# Replacements in a minibinder against a Komagataeibacter helix-turn-helix protein

The target is a helix-turn-helix domain-containing protein from Komagataeibacter.

Target sequence: MDIKPIRNDDDLDAAIAEVGRLMELNPERGSPDGDRLEVMADLVAAYEARHYPIGLPDPIDAILYRLEEKGMSRSQLCAEAGIAQSRLSDVLNRKRGLSMGMVRSFSRVLGLPADTLVQEYPVAAE

Starting binder: MKSGLFKKAKKISKKVLKREAKKYGIKDEEFVDKMIDSIVDKIEEKVGDVEPNPWMLQEILKIIGAMFRRELYKLQ

Structure prediction before any mutation:
């Protein structure tokens, strides 16, 4: 099984084509072709994550996305960050901005970059 | 679309990737739907008419996501 890194868009297109070829074989999970399909698909996903950086996400969207990704409830976030649930709700509904304390706590608990969390974003004033 | 698995993959992708597109300022849901339809159709054509094994759903979603994000990047 030859595994080759994806270094550019031409390699990406070749990897996508190889995954398509493997899918056509309709392999069983755990077979040699099935294993190769999984590895190639993972390489495609990794290239996308690294090579197509889109601008920093909105801080609230980033928090919500990370909660879903980690399977963490809002109650769990509150417990680990040491904040009241009503305060988290206000922040997530854009009624209140993130404090620097929240930036530090959420960066620690959710693994989000502080640069993402300190961005200005819309907050409902009225 | 003939495959139940690709129909499921399309439905999941539309739900997930529309939310992601909004993060990058793309709010036109019809545009996103058509882009996802095109991507899924291309992948399904390469796989052929055989119903894919269910375990491949996750791998199909990875490929759809990668192709979608590349297209979004080109729009920036």
């Amino acid at each position: 099984m030859d595994i080759k890194p994806i270094r550019n868009d031409d390699d990406l297109d070749a990897a996508i084509a190889e995954v398509g070829r493997l899918m056509e074989l309709n392999p069983e999970r755990g077979s040699p072709d099935g294993d190769r399909l999984e590895v190639m698909a993972d390489l495609v996903a990794a290239y996308e994550a690294r090579h197509y950086p889109i601008g920093l996400p909105d801080p609230i969207d980033a928090i919500l996305y990370r909660l879903e990704e980690k399977g963490m409830s809002r109650s769990q976030l509150c417990a680990e960050a040491g904040i009241a649930q009503s305060r988290l709700s206000d922040v997530l509904n854009r009624k209140r901005g993130l404090s620097m304390g929240m930036v530090r706590s959420f960066s620690r608990v959710l693994g989000l970059p502080a640069d993402t969390l300190v961005q200005e974003y819309p907050v409902a004033a009225e | 679309m003939k495959s139940g698995l690709f129909k499921k993959a399309k439905k999941i992708s539309k739900k997930v990737l529309k939310r992601e597109a909004k993060k990058y300022g793309i709010k036109d849901e019809e545009f996103v739907d058509k882009m996802i339809d095109s991507i899924v159709d291309k992948i399904e054509e390469k796989v052929g008419d055989v119903e894919p094994n269910p375990w491949m759903l996750q791998e199909i979603l990875k490929i759809i996501g990668a192709m979608f994000r590349r297209e979004l990047y080109k729009l920036q």

Nothing here is measured in an experiment: structures and binding outcomes alike are computed predictions.

## E29K, A66P and R69F

Is binding preserved when the binder carries E29K, A66P and R69F?

No, predicted binding is greatly reduced, and the starting design remains the incumbent. The variant has no reliable pose, so any explanation is inference. Phenylalanine cannot keep binder Arg69's salt bridge to target Glu48, and proline may distort the binder's third helix where Ala66 rests against that glutamate. Binder Glu29 has no steady contact to lose.

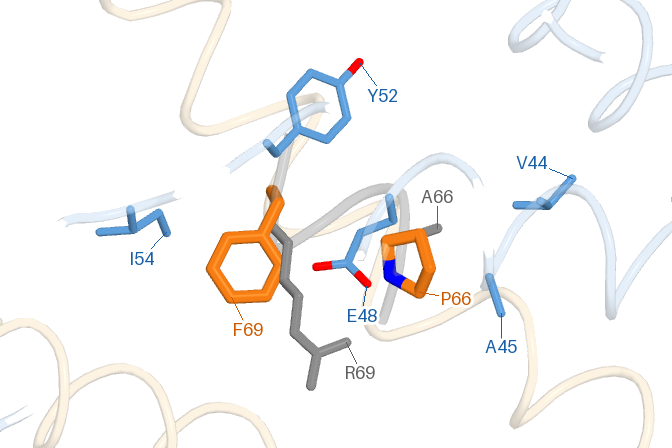
R69F and A66P on the earlier pose near target Val44, Glu48 and Ile54, with old side chains gray, new ones orange and target residues blue. Dashes in these pictures mark polar contacts in a single prediction; only those that persist from model to model count as bonds in the text.

## P52N, N53V and R70F

Is P52N with N53V and R70F an upgrade over the incumbent?

No, it is a large predicted downgrade, with no convincing placement on the target. Binder Asn53 hydrogen-bonds to target Asn26 and Pro27, and binder Arg70 pairs with target Asp13. Nonpolar side chains cannot make such bonds, which may explain the loss. Binder Pro52 only grazes the target.

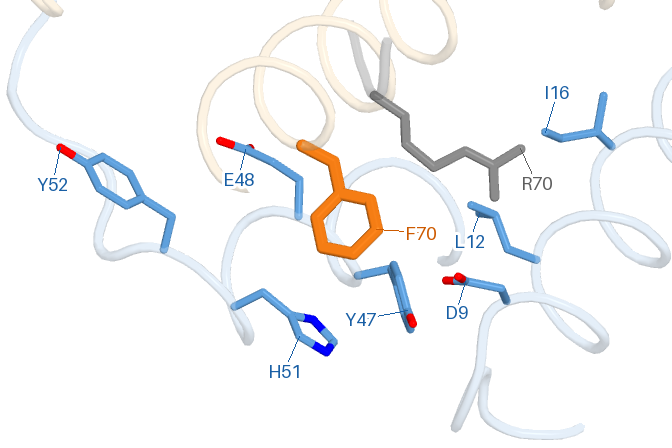
R70F near target Asp9, Leu12 and Tyr52.

## K23R, E51K and L72S

Before K23R, E51K and L72S go on the order sheet, do they hurt binding?

Yes, predicted binding suffers, and the pose becomes uncertain. The incumbent's contacts offer little explanation: binder Lys23 and Leu72 hardly reach the target, and binder Glu51 bonds to target Asn26 through its backbone, as lysine could too.

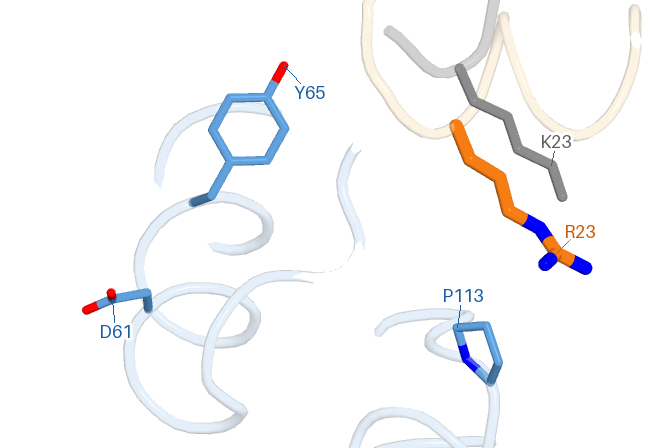
K23R near target Asp61, Tyr65 and Pro113.

## Y24E, K62R and A66L

Y24E, K62R and A66L: keep or toss?

Toss; modelled binding worsens, and no dependable pose emerges. In the incumbent, binder Tyr24 lies against target Ile54, binder Lys62 pairs with target Asp42, and binder Ala66 meets target Glu48. Larger side chains at 62 and 66 might crowd the interface, but no single replacement can be blamed.

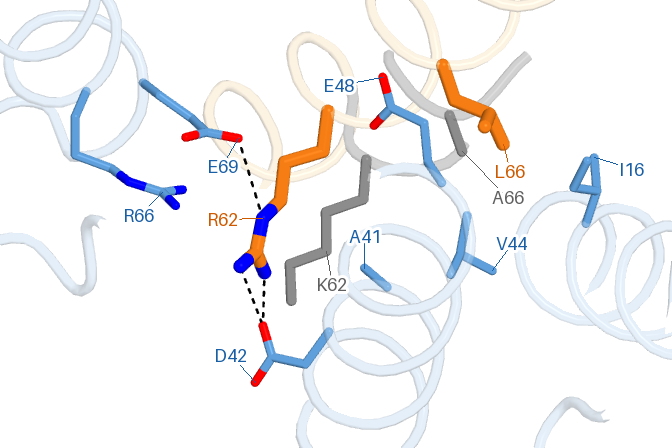
K62R and A66L near target Ala41, Asp42, Val44 and Glu48.

## R69E and L72M

Would swapping the incumbent for the R69E, L72M variant improve our hit?

No, the prediction is a major setback, with the binding mode unresolved. R69E turns a salt-bridge partner of target Glu48 into a like charge, so repulsion is plausible. Binder Leu72 only brushes target Ile54, making L72M the less likely cause.

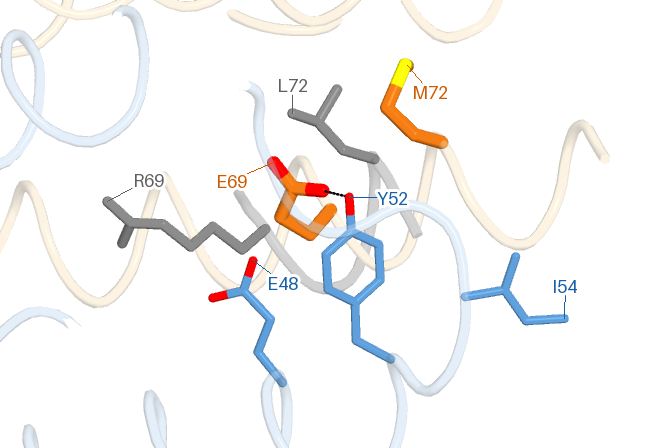
R69E and L72M near target Glu48, Tyr52 and Ile54.

## R19E and M67L

Is binding preserved in the R19E, M67L variant?

No, computed binding is reduced, and the variant cannot be placed with confidence. Binder Met67 rests on target Ile16, where branched leucine may fit less well than flexible methionine. Binder Arg19 has no steady contact in this incumbent, though reversing its charge could matter near an acidic surface.

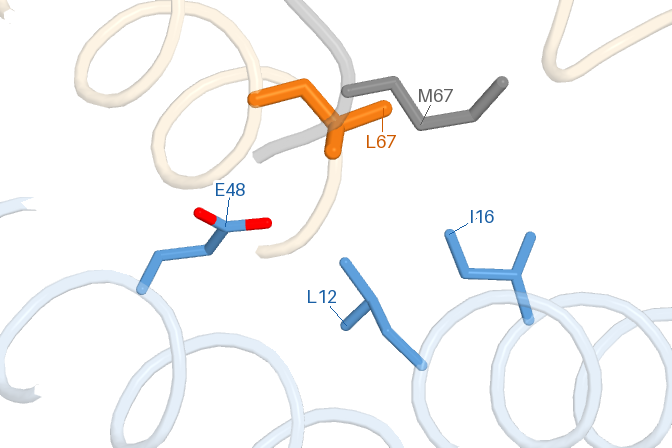
M67L near target Leu12, Ile16 and Glu48.

## V47H and Y73V

Is V47H with Y73V an upgrade?

No, it is predicted to be a sideways move, so the incumbent stays. Where binder Val47 leans on target Met23, histidine hydrogen-bonds to that residue's backbone and touches target Asn26. Binder Val73 keeps the tyrosine's contact with target Tyr52 but loses target Pro53. Elsewhere, binder Arg70 gains a salt bridge to target Asp9, while binder Met56 leaves target Met23. The gains and losses may cancel.

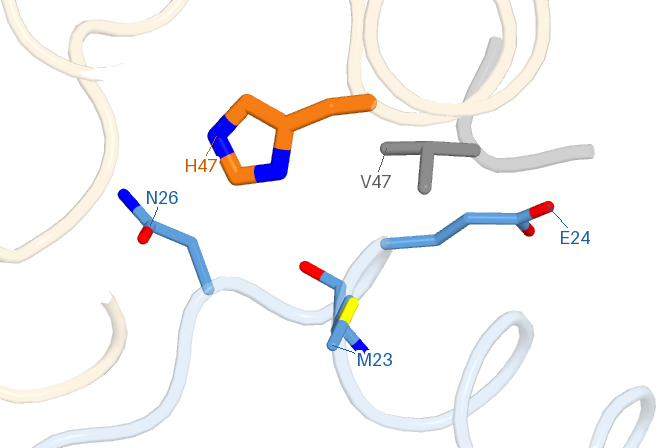
V47H near target Met23, Glu24 and Asn26.

## Y24E and I39A

Before Y24E and I39A are ordered, do they hurt binding?

No, they are predicted to help, and this variant becomes the incumbent. Binder Glu24 lies against target Ile54 as the tyrosine does, and binder position 39 has no steady contact either way. Binder Lys46 gains contact with target Gly20, but the contacts do not clearly explain the gain. Y24E also appears in an earlier losing variant, so its accompanying replacements seem to matter.

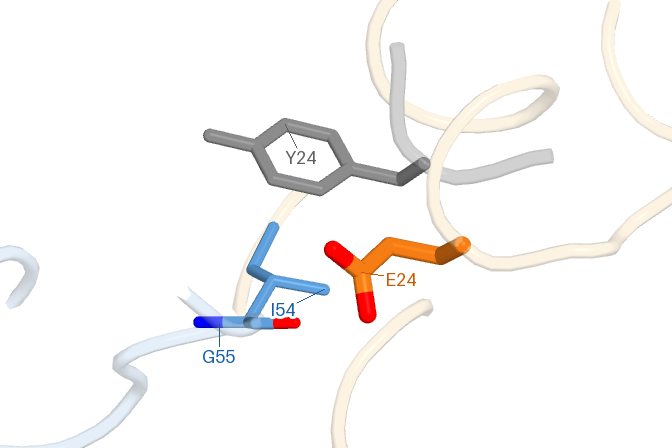
Y24E near target Ile54 and Gly55.

## R19E, E51R and Q76M

R19E, E51R and Q76M: keep or toss?

Toss; predicted binding worsens sharply, leaving no trustworthy pose. In the new incumbent, binder Arg19 forms a salt bridge with target Asp61, which glutamate would probably repel. E51R may also disturb the binder's backbone bond to target Asn26, while binder Gln76 has no steady contact here.

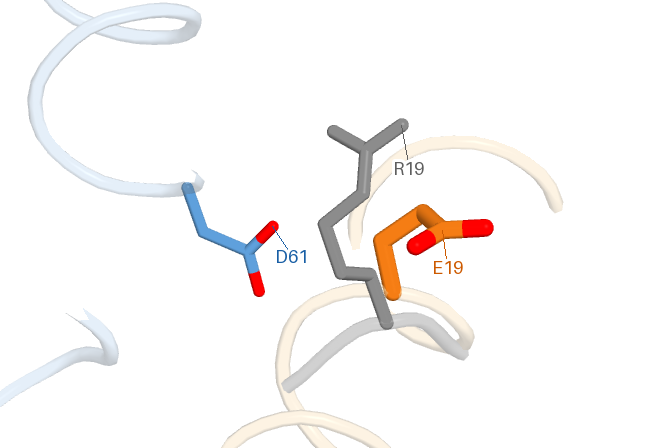
R19E laid onto the earlier pose beside target Asp61.

## I43L, N53K and Q58P

Would swapping in I43L, N53K and Q58P improve our hit?

Yes, it is a predicted improvement, and all three carry forward. Binder Lys53 keeps hydrogen bonds to target Asn26 and trades one to target Pro27 for packing against Pro27 and Glu28, where a positive charge plausibly suits. Nearby, binder Val50 gains target Glu24 and binder Met56 gains target Pro27, though binder Lys46 loses target Gly20. Binder Leu43 and Pro58 make little or no contact, but could contribute through the fold.

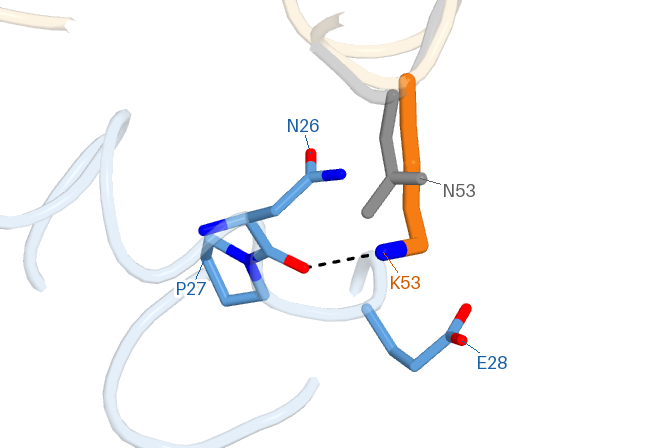
N53K near target Asn26, Pro27 and Glu28, with the old binder laid onto the new pose.

## E24M and I63Y

Is binding preserved with E24M and I63Y?

No, it drops steeply in the prediction. Binder position 24 still meets target Ile54. Binder Ile63, however, sits among target Ile16, Val19, Ala41 and Val44, and tyrosine gives up the last two while reaching target Met23. Binder Ala66 also loses target Glu48. The ring is probably too bulky for this hydrophobic patch, although E24M may contribute.

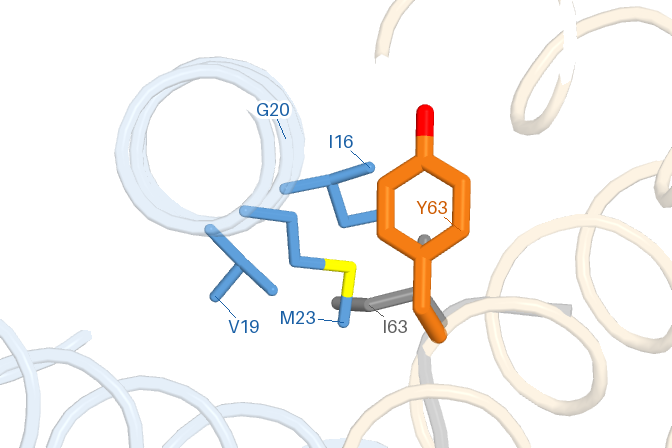
I63Y near target Ile16, Val19 and Met23, with the old binder laid onto the new pose.

## I26V and K46L

Is I26V with K46L an upgrade over the incumbent?

Yes, it is a computed upgrade, and the variant takes over. Binder position 26 has no steady contact before or after. At binder position 46, both lysine and leucine touch target Ile16. Leucine may be the better match for that nonpolar neighbor, but neither replacement is tested alone.

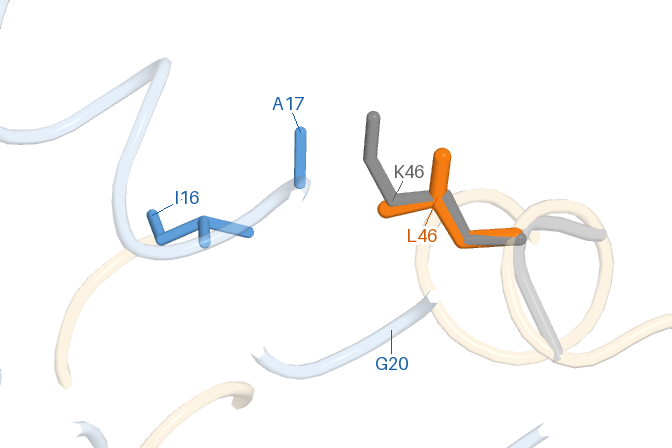
K46L near target Ile16, Ala17 and Gly20, with the old binder laid onto the new pose.

## K23E and Y73G

Before K23E and Y73G go on order, do they hurt binding?

Yes, binding is expected to suffer. Binder Tyr73 covers target Tyr52, Pro53 and Ile54, whereas glycine scarcely reaches Tyr52. K23E removes faint contacts with target Leu56 and Gln119. The pose also shifts: binder Trp55 loses target Leu37, and new contacts, including a salt bridge from binder Asp28 to target Arg66, apparently fail to compensate.

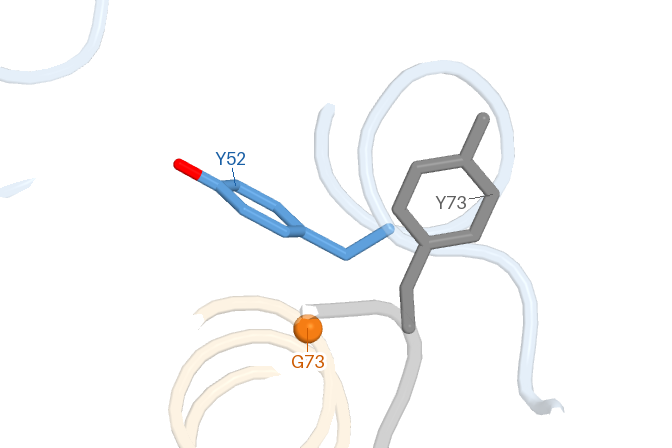
Y73G beside target Tyr52, with the old binder laid onto the new pose.

## R19V, L46K and E51P

R19V, L46K and E51P: keep or toss?

Toss; modelled binding is far worse. Binder Val19 loses the salt bridge to target Asp61, and binder Lys46 only skims target Ile16. Binder Pro51, which lacks a backbone NH, loses the hydrogen bond to target Asn26. Each loss could contribute.

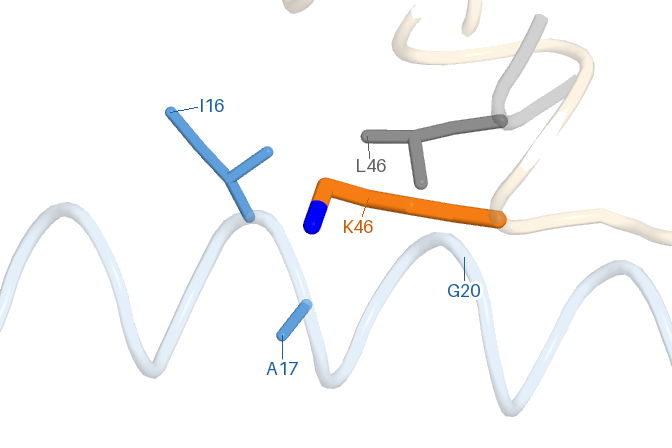
L46K near target Ile16, Ala17 and Gly20.

## R19Q and R69N

Would trading the incumbent for the R19Q, R69N variant improve our hit?

No, it is a predicted setback. Binder Gln19 loses the arginine's hold on target Asp58 and Asp61. Binder Asn69 still touches target Glu48 and Ile54, but a hydrogen bond replaces the salt bridge to Glu48. This suggests that positive charge matters at one or both positions.

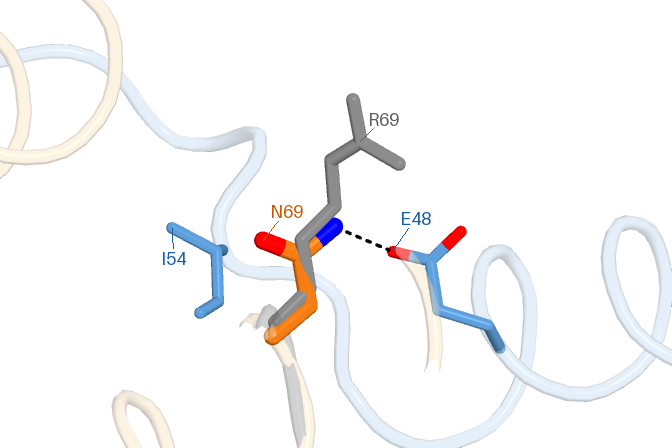
R69N near target Glu48 and Ile54, with the old binder laid onto the new pose.

## G4K, K53Q and E59I

Is binding preserved in the G4K, K53Q, E59I variant?

Yes, predicted binding is essentially preserved, and the incumbent stays. Binder Ile59 keeps the packing on target Leu37, Glu38 and Ala41 while removing a negative charge near target Glu38 and Asp42. Losses at the loop may offset that relief: binder Gln53 bonds to target Asn26 and Pro27 but lacks the incumbent's salt bridge to target Glu28, and binder Glu51 and Trp55 lose hydrogen bonds. Binder position 4 makes no steady contact.

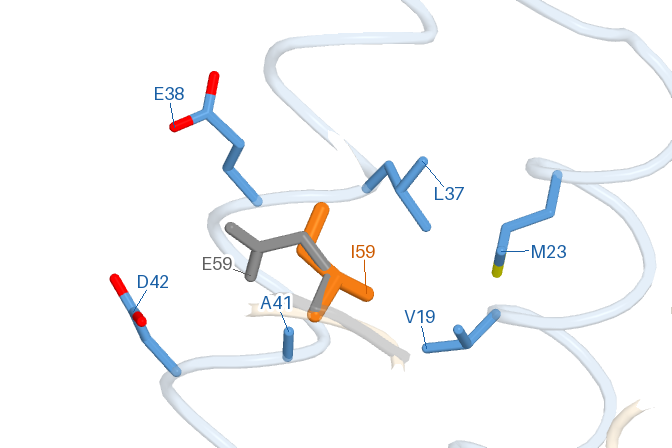
E59I near target Leu37, Glu38, Ala41 and Asp42.

## P58L and E59R

Is P58L with E59R an upgrade?

No, it is a predicted downgrade. Binder Arg59 gains a salt bridge to target Glu38 but sits close to target Arg29, and binder Lys62 loses target Ala41. Binder position 58 touches target Glu69 either way. Repulsion from target Arg29 or an altered helix without the proline might outweigh the new bridge.

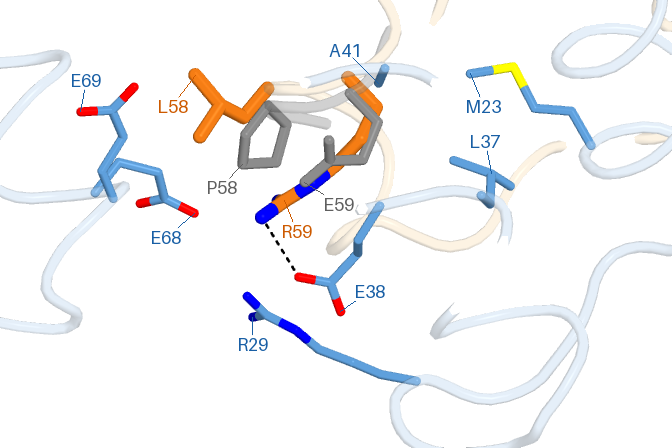
E59R and P58L near target Arg29, Leu37, Glu38 and Glu69.

## The resulting design and what the target wants

The best design overall is the I26V, K46L variant, which also inherits Y24E, I39A, I43L, N53K and Q58P. It is predicted to bind far better than the start, with a confidently modelled interface.

Final binder: MKSGLFKKAKKISKKVLKREAKKEGVKDEEFVDKMIDSAVDKLEELVGDVEPKPWMLPEILKIIGAMFRRELYKLQ

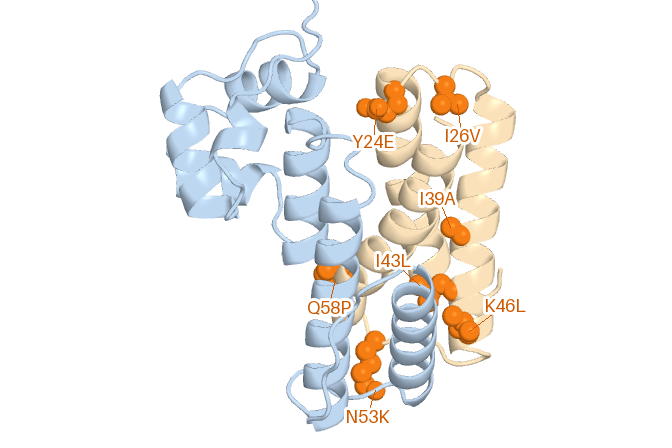
The final complex, with the target pale blue, the binder pale orange and side chains that differ from the start as orange spheres.

Because every variant combines replacements, preferences at single positions are inferences. The predictions favor a hydrophobic center, with binder Leu46, Val47, Met56, Ile60, Ile63 and Met67 covering target Ile16, Val19, Met23, Ala41 and Val44. Large aromatics flank it: binder Trp55 lies between target Pro27 and Glu38, and binder Tyr73 covers target Tyr52 to Ile54.

Around this center, they favor positive side chains facing acids, with binder Arg19, Lys62, Arg69 and Arg70 pairing with target Asp61, Asp42, Glu48 and Asp13, respectively. They also favor backbone hydrogen bonds from the binder's loop to target Asn26, with a polar side chain such as lysine at binder position 53. Added positive charge is no general remedy: arginine at binder position 59 appears in a losing variant, while isoleucine there seems tolerated.

In the binder, the predictions argue against removing or reversing the charges at 19 and 69, nonpolar side chains at 53 and 70, proline at 51 or 66, a bulky ring at 63, and glycine at 73.